Scientist: The target is the transcriptional regulatory protein LiaR from the PVC group: MDKLIRVMLVEDHPEYREVIDLALRDEVDIQLVSQVGSSERALRILQDRSDFVVPDLVLLDLNLPGKSGLETLPQFRRTCPGLKVIVLSQSNDESDVLRAIQLGASGYLLKSSTVDQIVDAIRTVATGGALLGSGIAKFILSSLQARLPNEELDDALSQREMEILTLLGEGCVKKEIARDLEISVSTVATYIRRIYDKLDVQNAPAAIAKAYRAGIFPLDEGASSHGDGDL

The starting design is a 78-residue minibinder: SPPSLYLVRFRLNGINTVIVALPSLELVRSLAEELVKVLREEGIKDIRLERSPDGRVYDIYFRSKNGRRQHIEIEVLQ

In silico complex, binder last:
């Protein structure tokens, strides 16, 4: 028999508290020792331990009235440094997930999670694991496979590198690129070398082909060609 | 004092990029291993995971379902 896992739930919706209570009721190694409706109340209980059973982990709803769970997460960690935190959210917004991890969460669950997922998360985190691998890994993989704009999330090529790659794709030579961007030809050559290194290619045709396959170039060549033919 | 977060860059085929902050290098390793598991769950075979000696670079090589060679690089930035 493994150690008893003591859980505190911070959730203001009574209906969801009942879902969690029912989900955990049949698990012999997990006990819901406290349910509170706000982070402020939870923190007071953790700070004043006169007759309270200390939890091993907290299920913390991000969508609380008053201060959000994300906003108060660092206080849980400071108040009880050994306390593990699993955040609950109705959102799978990647920024919320990343922010929760950065603030010290050990796990992240959607409120739509199944009973088995909730129980597995509690056990994983309670035994010293981190429940960010499969959910975060799926987010990262999905984000990498989507066609991203080349502006905010594409660190592979800088904005200047992207401008130069676009001009290469239009058939411009280095002198024309240098003129258009008002920089020296040697500076253009430096950028082109960086582009080739970043794309892992050796020449302009390969760079341009790789850019088309990755969706970096607009669809003008295919979509706007009403009888214009190929190049 | 030591930095509380590592910036970690994920790149697909040298182009598509995601940057995340993670609190430990052990989590970077765990995440690299979980990416391999997710790829396997999607039916990808012949996945290679390579790790640099200092644990700051991981390379995942695989073929998409269409047979195209794919490469995910995971790098801990300074």
């Amino acid at each position: 028999m493994d150690k008893l896992i003591r859980v505190m739930l911070v959730e203001d919706h009574p209906e969801y508290r009942e879902v969690i209570d029912l989900a955990l009721r049949d698990e012999v190694d997990i006990q819901l020792v406290s349910q509170v409706g706000s982070s402020e109340r939870a923190l007071r209980i953790l700070q004043d331990r006169s007759d309270f059973v200390v939890p091993d982990l907290v299920l913390l709803d991000l969508n609380l009235p008053g201060k959000s769970g994300l906003e108060t997460l660092p206080q849980f960690r400071r108040t009880c440094p050994g306390l593990k935190v699993i955040v609950l959210s109705q959102s799978n917004d990647e920024s919320d997930v990343l922010r929760a991890i950065q603030l010290g969460a050990s796990g992240y669950l959607l409120k739509s999670s199944t009973v088995d997922q909730i129980v597995d998360a509690i056990r994983t985190v309670a035994t010293g694991g981190a429940l960010l691998g499969s959910g975060i890994a799926k987010f990262i993989l999905s984000s990498l496979q989507a066609r991203l704009p080349n502006e905010e999330l594409d660190d592979a090529l800088s904005q200047r590198e992207m401008e130069i790659l676009t001009l290469l794709g239009e058939g411009c030579v280095k002198k024309e690129i240098a003129r258009d961007l008002e920089i020296s030809v040697s500076t253009v050559a430096t950028y082109i070398r960086r582009i080739y290194d970043k794309l892992d290619v050796q020449n302009a045709p390969a760079a341009i082909a790789k850019a088309y396959r990755a969706g970096i170039f607009p669809l003008d060549e295919g979509a706007s060609s009403h009888g214009d033919g190929d190049l | 004092s030591p930095p509380s977060l590592y910036l970690v860059r994920f790149r697909l085929n040298g182009i598509n990029t995601v940057i995340v902050a993670l609190p430990s290098l052990e989590l970077v390793r765990s995440l690299a291993e979980e990416l391999v598991k997710v790829l396997r769950e999607e039916g990808i075979k012949d996945i290679r995971l390579e790790r640099s000696p200092d644990g700051r670079v991981y390379d995942i090589y695989f073929r998409s379902k269409n047979g195209r060679r794919q490469h995910i690089e995971i790098e801990v930035l300074q």

All structures and binding outcomes here are computed, not measured.

The first step makes I15R, N16S and V18K in the binder's second strand, none of which has reliably placed contacts yet. What does that do to binding?

Colleague: It strengthens predicted binding, and this becomes the working design. The binder now adopts a defined pose. R15 lies against target L148 and forms a salt bridge with E151, while S16 touches target L144 and L148 and hydrogen-bonds to the L144 backbone. K18 meets target F139 and L144, though near the like-charged R147. The polar pairings may help position the strand.

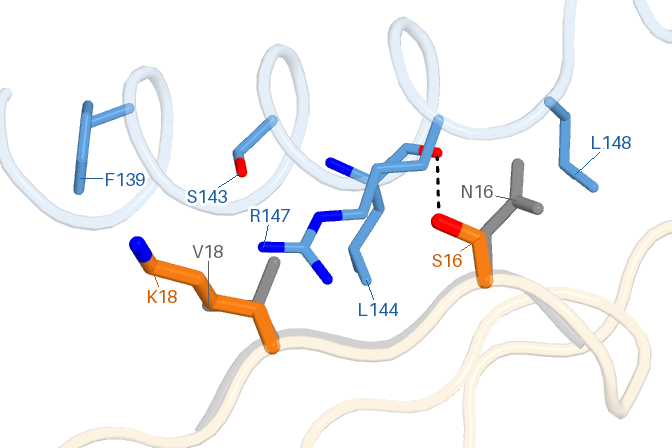
V18K and N16S near target F139, L144, R147 and L148, with the old binder overlaid on the new pose (old side chains gray, new orange, target residues blue). Only one of the repeated predictions is pictured each time, with dashes for its possible hydrogen bonds; the text counts only contacts that most of the models share.

Scientist: In the first two strands, L12 touches target L144, Q145 and L148, and V20 touches target L98. After L12I and V20Y, does the binder bind more or less avidly?

Colleague: Less avidly, the prediction suggests, so the working design stands. No dependable pose emerges. Isoleucine's branch near the backbone might fit poorly at position 12, but the two effects can't be separated.

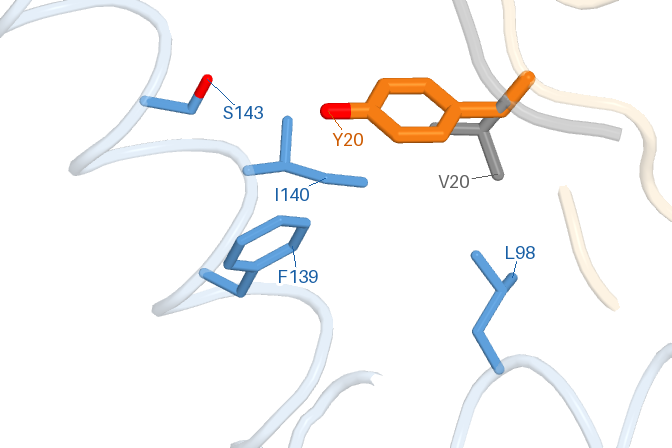
V20Y overlaid on the earlier pose, near target L98, F139, I140 and S143.

Scientist: On the first helix, L31 contacts target L132, I136, A137 and I140, and L39 contacts target L141. Before I order L31R and L39N, do they hurt binding?

Colleague: Yes, predicted binding suffers badly, and both are dropped. The binder can't be placed with confidence, probably because burying charged or polar groups against this hydrophobic surface is costly.

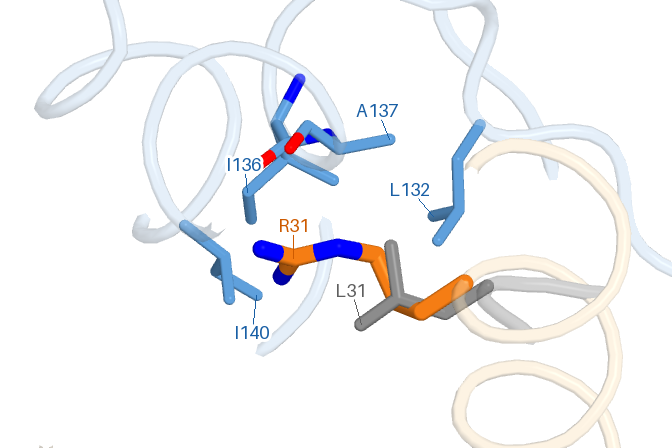
L31R overlaid on the earlier pose, near target L132, I136, A137 and I140.

Scientist: L7 in the first strand has no consistent contact, while T17 in the second makes a backbone hydrogen bond to target R147. How would L7W and T17W change the interaction?

Colleague: They would be expected to weaken it greatly, so neither stays. There is no trustworthy pose to explain why, though two bulky rings might disturb the binder's sheet.

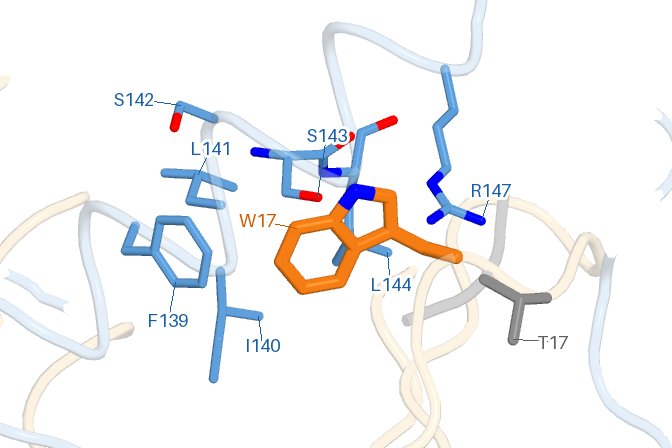
T17W overlaid on the earlier pose, beside target F139 through L144 and R147.

Scientist: A21 in the second strand has a backbone hydrogen bond to target Q102, and S30 on the helix bonds to the backbone of target A130. What do A21R and S30V do?

Colleague: They strengthen modelled binding and are carried forward. R21 keeps the backbone bond, and V30 trades its polar contact for packing against target L132, which plausibly suits a nonpolar neighbor. As the pose shifts, S16 loses target L148, T17 loses R147 and K18 loses F139.

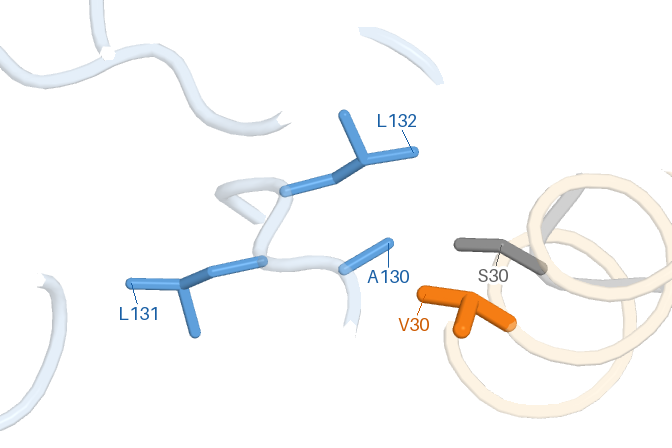
S30V beside target A130, L131 and L132.

Scientist: V20 still rests on target L98, and helix residue L27 on target A130 and L132. After V20Y and L27M, is binding more or less avid?

Colleague: More avid, by prediction, and both join the working design. Y20 spans target L98, Q102 and I140, while M27 adds target I101 and S106. The pose adjusts, bringing K18 to target S143, P23 to G104 and V38 to A137, while L39 slips from L141. The longer side chains seem to fill the interface better. Tyrosine can evidently be accommodated, which casts suspicion on L12I earlier, although the background has changed.

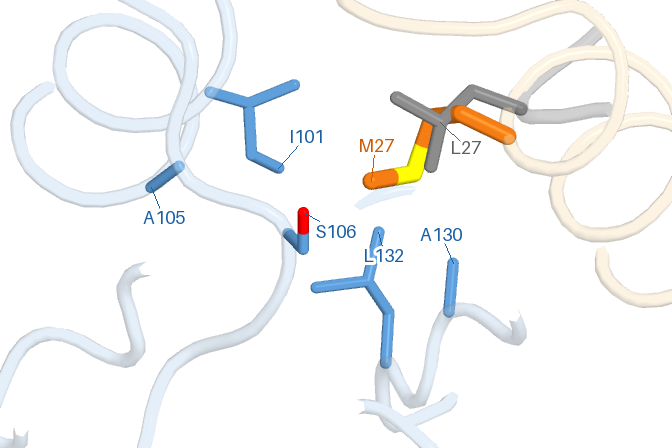
L27M among target I101, A105, S106, A130 and L132.

Scientist: Loop residue S4 only grazes target R77, and helix residue E34 skims target L132, G133, S134 and A137. Do S4E and E34Q hurt binding?

Colleague: No, they are predicted to help, and both are kept. E4 remains marginal against target R77, whereas Q34 hydrogen-bonds to the backbone of target L132 and rests on S134. An amide can donate a hydrogen bond that a carboxylate cannot, a possible explanation, though E4 may contribute too.

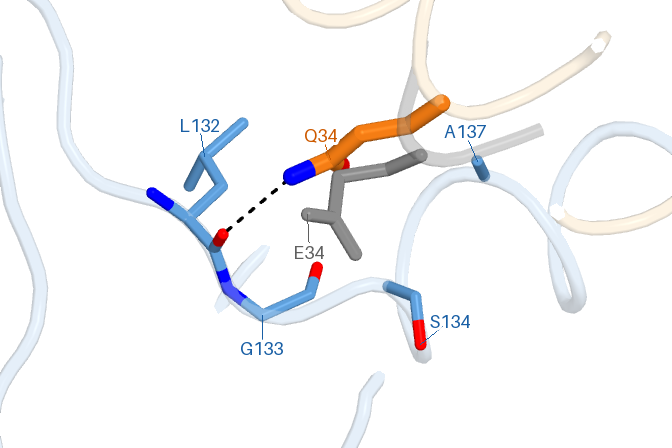
E34Q beside target L132, G133, S134 and A137.

Scientist: In the loops, L5 brushes target R77 and Q102 through G104, and P23 sits on target I101 and G104. F10 in the first strand contacts target I140 and L144. How would L5H, F10I and P23E change the interaction?

Colleague: They would weaken it sharply in the model, so they are discarded. H5 has no lasting contact, I10 loses target L144, and E23 exchanges target I101 for S106. In the shifted pose, Q34 gains a bond to the backbone of target S134, but S16 and K18 also let go of target L144. Uncovering that leucine may be part of the cost.

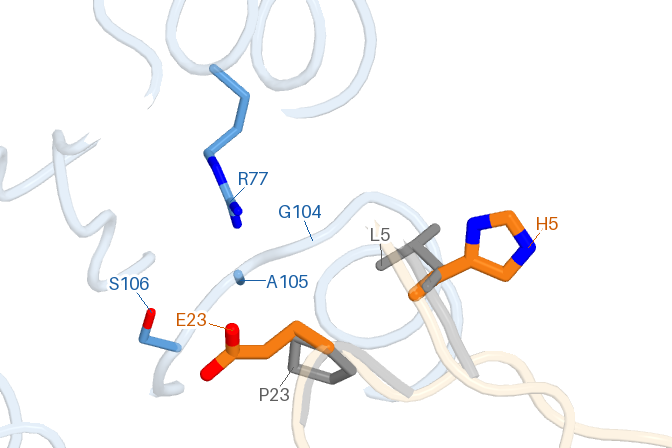
P23E and L5H near target R77, G104, A105 and S106, with the old binder overlaid on the new pose.

Scientist: L12 now touches target L144 and Q145, R15 has no steady partner, and helix residue V38 meets target A137 and K138. What do L12V, R15P and V38D do?

Colleague: They greatly weaken predicted binding and aren't kept. The pose moves, leaving V12 on target L148 alone, P15 unpaired and D38 on target A137 alone. Proline may distort the strand, and aspartate is probably a poor match for alanine's methyl group.

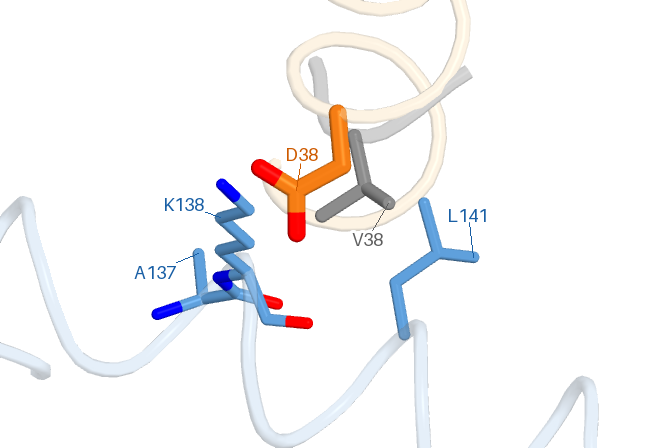
V38D near target A137, K138 and L141, with the old binder overlaid on the new pose.

Scientist: M27 nestles among target I101, S106, A130 and L132. After M27Y, together with V38D beside target A137 and K138, is binding more or less avid?

Colleague: Far less avid, as computed, so the working design is unchanged. No clear pose remains. A rigid ring may not fit where methionine bends, but V38D appears in both of these setbacks and could be responsible.

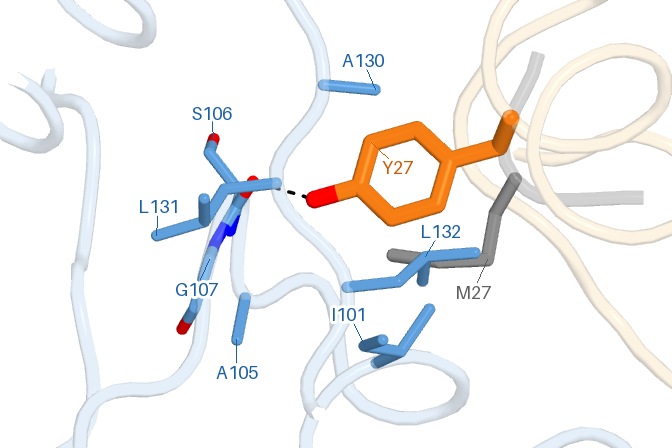
M27Y among target I101, S106, A130 and L132.

Scientist: P23 contacts target I101 and G104, L31 contacts target L132 and I140, and I72 in the fifth strand just reaches target L141. Would ordering P23S, L31K and I72W cost binding?

Colleague: Yes, the predicted loss is large, and all three are dropped. The binder has no reliable placement. Like arginine before it, lysine at 31 puts a charge against hydrophobic residues, making it a likely contributor.

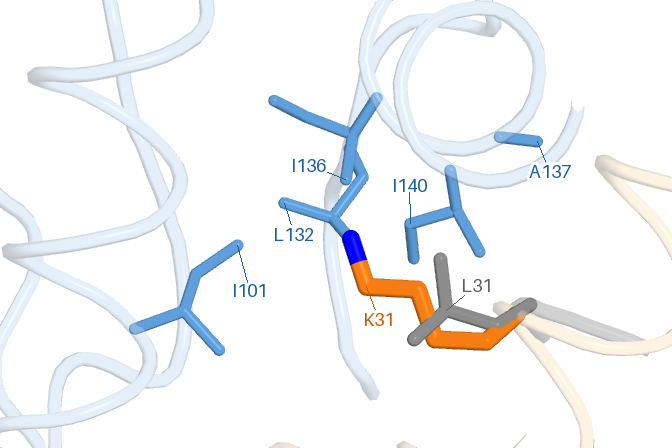
L31K overlaid on the earlier pose, near target I101, L132, I136, A137 and I140.

Scientist: With R15 unpaired and L31 on target L132 and I140, how would R15Y and L31W change the interaction?

Colleague: They would weaken it considerably, according to the prediction, so neither is adopted. Y15 finds target A156, and W31 adds target L98 and I101. However, the pose shifts, separating F10 from target I140 and M27 from target L132. The large ring may gain its contacts by displacing its neighbors.

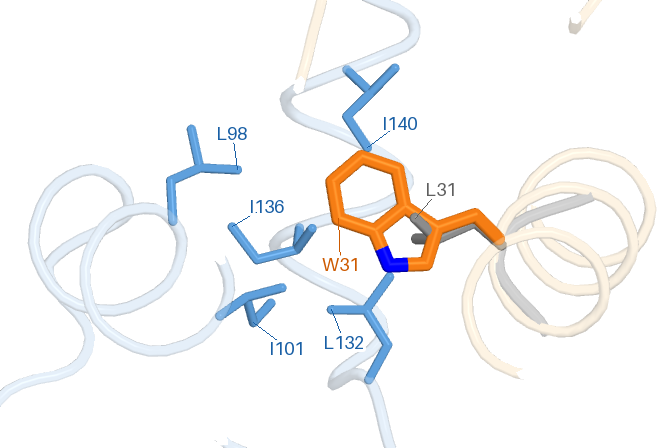
L31W among target L98, I101, L132, I136 and I140, with the old binder overlaid on the new pose.

Scientist: Y20 covers target L98, Q102 and I140, and P23 covers target I101 and G104. What do Y20N and P23Y do to binding?

Colleague: They weaken modelled binding severely and are set aside. No convincing pose appears. Asparagine probably can't cover the surface that tyrosine does, and removing proline may loosen the loop.

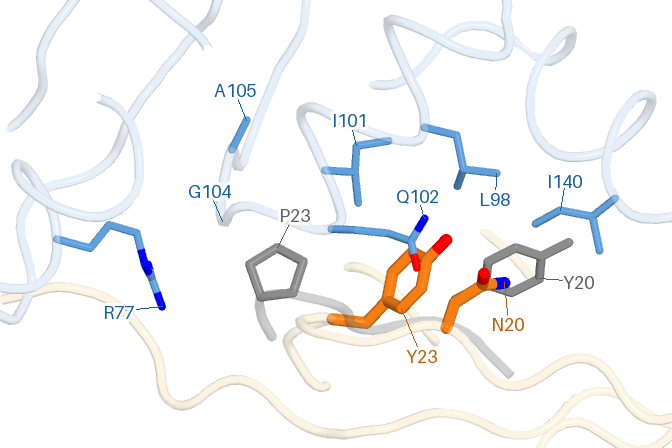
Y20N and P23Y overlaid on the earlier pose, near target L98, I101, Q102, G104 and I140.

Scientist: L31 lies on target L132 and I140, and L35, a helical turn along, on target A137 and L141. After L31V and L35I, is binding more or less avid?

Colleague: Less avid in the prediction, so both leucines stay. The binder shifts, V31 makes only glancing contacts, and I35 loses target L141. Hydrophobicity alone seems insufficient without leucine's reach and shape, and residues branched near the backbone also favor helices less.

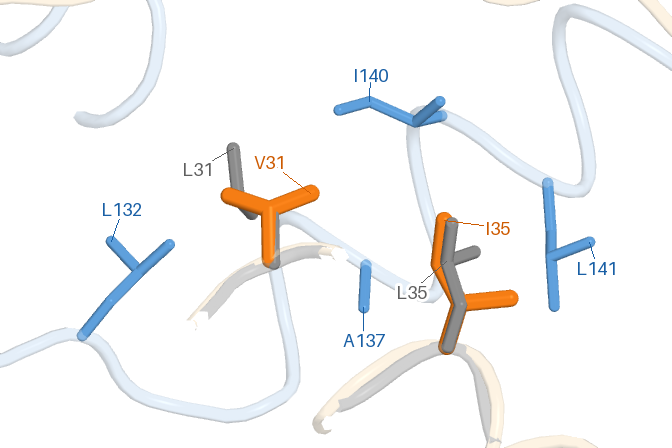
L31V and L35I near target L132, A137, I140 and L141, with the old binder overlaid on the new pose.

Scientist: Farther along the helix, E42 hardly reaches target L141. Does E42L hurt binding when paired with L31W, at the contact with target L132 and I140?

Colleague: Yes, computed binding falls steeply, and the pair is rejected. The pose is too uncertain to interpret. Tryptophan at 31 now fares badly with two different partners, suggesting it is too bulky.

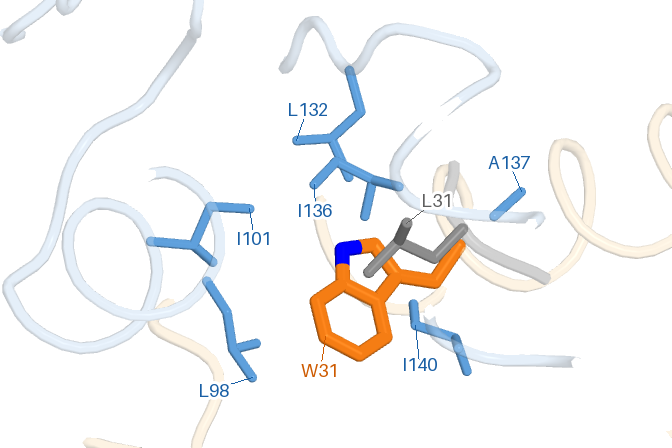
L31W near target L98, I101, L132, I136, A137 and I140.

Scientist: S16 hydrogen-bonds to the backbone of target L144, and I72 grazes target L141. How would S16H and I72Y change the interaction?

Colleague: They are predicted to weaken it greatly, so the working design stands. Y72 contacts target L141 and L144 and hydrogen-bonds to Q145, and R15 gains a salt bridge to target D155. But H16 lacks serine's bond, and V38 leaves target A137 as the pose moves. The added contacts apparently don't compensate.

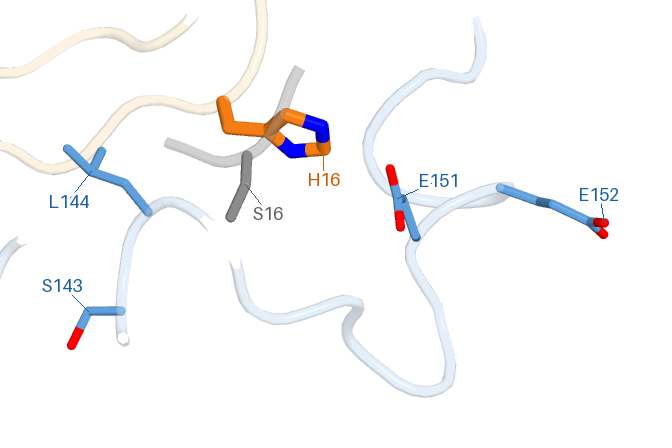
S16H near target S143, L144, E151 and E152.

Scientist: Loop residue G14 has no regular contact, P23 meets target I101 and G104, and V38 meets target A137 and K138. What do G14V, P23Q and V38G do?

Colleague: They cut predicted binding sharply, and none is kept. V14 finds no partner, Q23 retains only target G104, and G38 merely skims target S134. The shifted second strand regains target R147 and L148, but lost packing and a helix loosened by glycine may outweigh that.

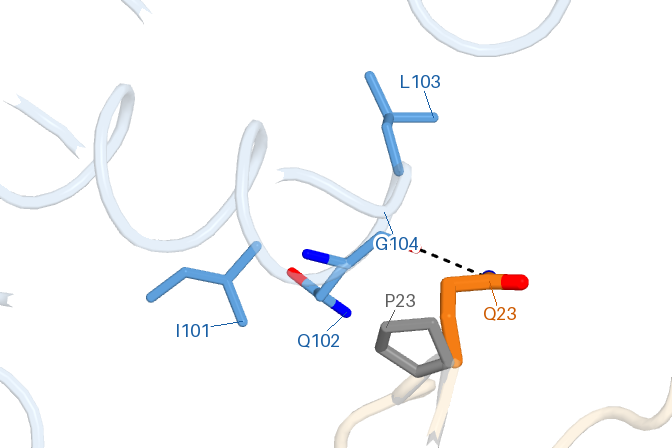
P23Q beside target I101 through G104, with the old binder overlaid on the new pose.

Scientist: Y20 touches target L98, Q102 and I140, while on the helix E26 touches target G129 and L39 brushes target L141. After Y20F, E26S and L39F, is binding more or less avid?

Colleague: Less avid, the model suggests, so these are dropped. F20 keeps the same partners, F39 rests on target L141, and S26 and Q34 gain bonds to the target backbone at G128 and S134, respectively. V38 loses target A137 in the shifted pose, but the contacts don't clearly explain the decline.

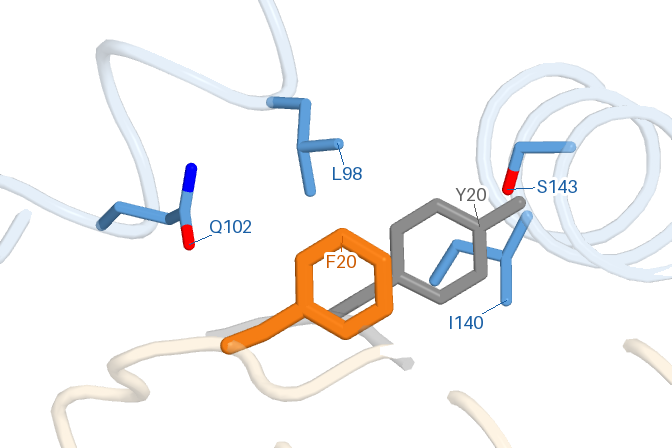
Y20F among target L98, Q102, I140 and S143.

Scientist: Which design is best overall?

Colleague: The working design with S4E, I15R, N16S, V18K, V20Y, A21R, L27M, S30V and E34Q. It has a confidently modelled interface and is predicted to bind far better than the start: SPPELYLVRFRLNGRSTKIYRLPSLEMVRVLAEQLVKVLREEGIKDIRLERSPDGRVYDIYFRSKNGRRQHIEIEVLQ

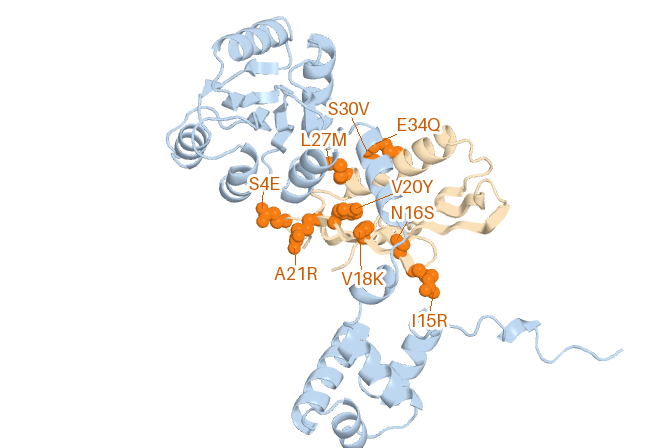
The final complex, with the target pale blue, the binder pale orange and side chains that differ from the start as orange spheres.

Scientist: What does this target want from a binder?

Colleague: The predictions favor closely fitted hydrophobic side chains. On the helix, flexible M27 reaches target I101 and L132, while L31, L35 and V38 cover target L132, A137, I140 and L141. From the sheet, F10 and L12 cover target L144, and aromatic Y20 spans target L98 to I140. P23 in the loop sits on target I101 and G104.

Around that core, they favor hydrogen bonds from small S16 and neutral Q34 to the target backbone at L144 and L132, plus the backbone bond between R21 and target Q102.

They disfavor charge, extra bulk or shorter reach at 31, aspartate or glycine at 38, and replacing P23. Because every step combines substitutions, these preferences are inferences. Above all, avoid adding contacts at the expense of existing packing, a trade that repeatedly accompanies weaker predicted binding.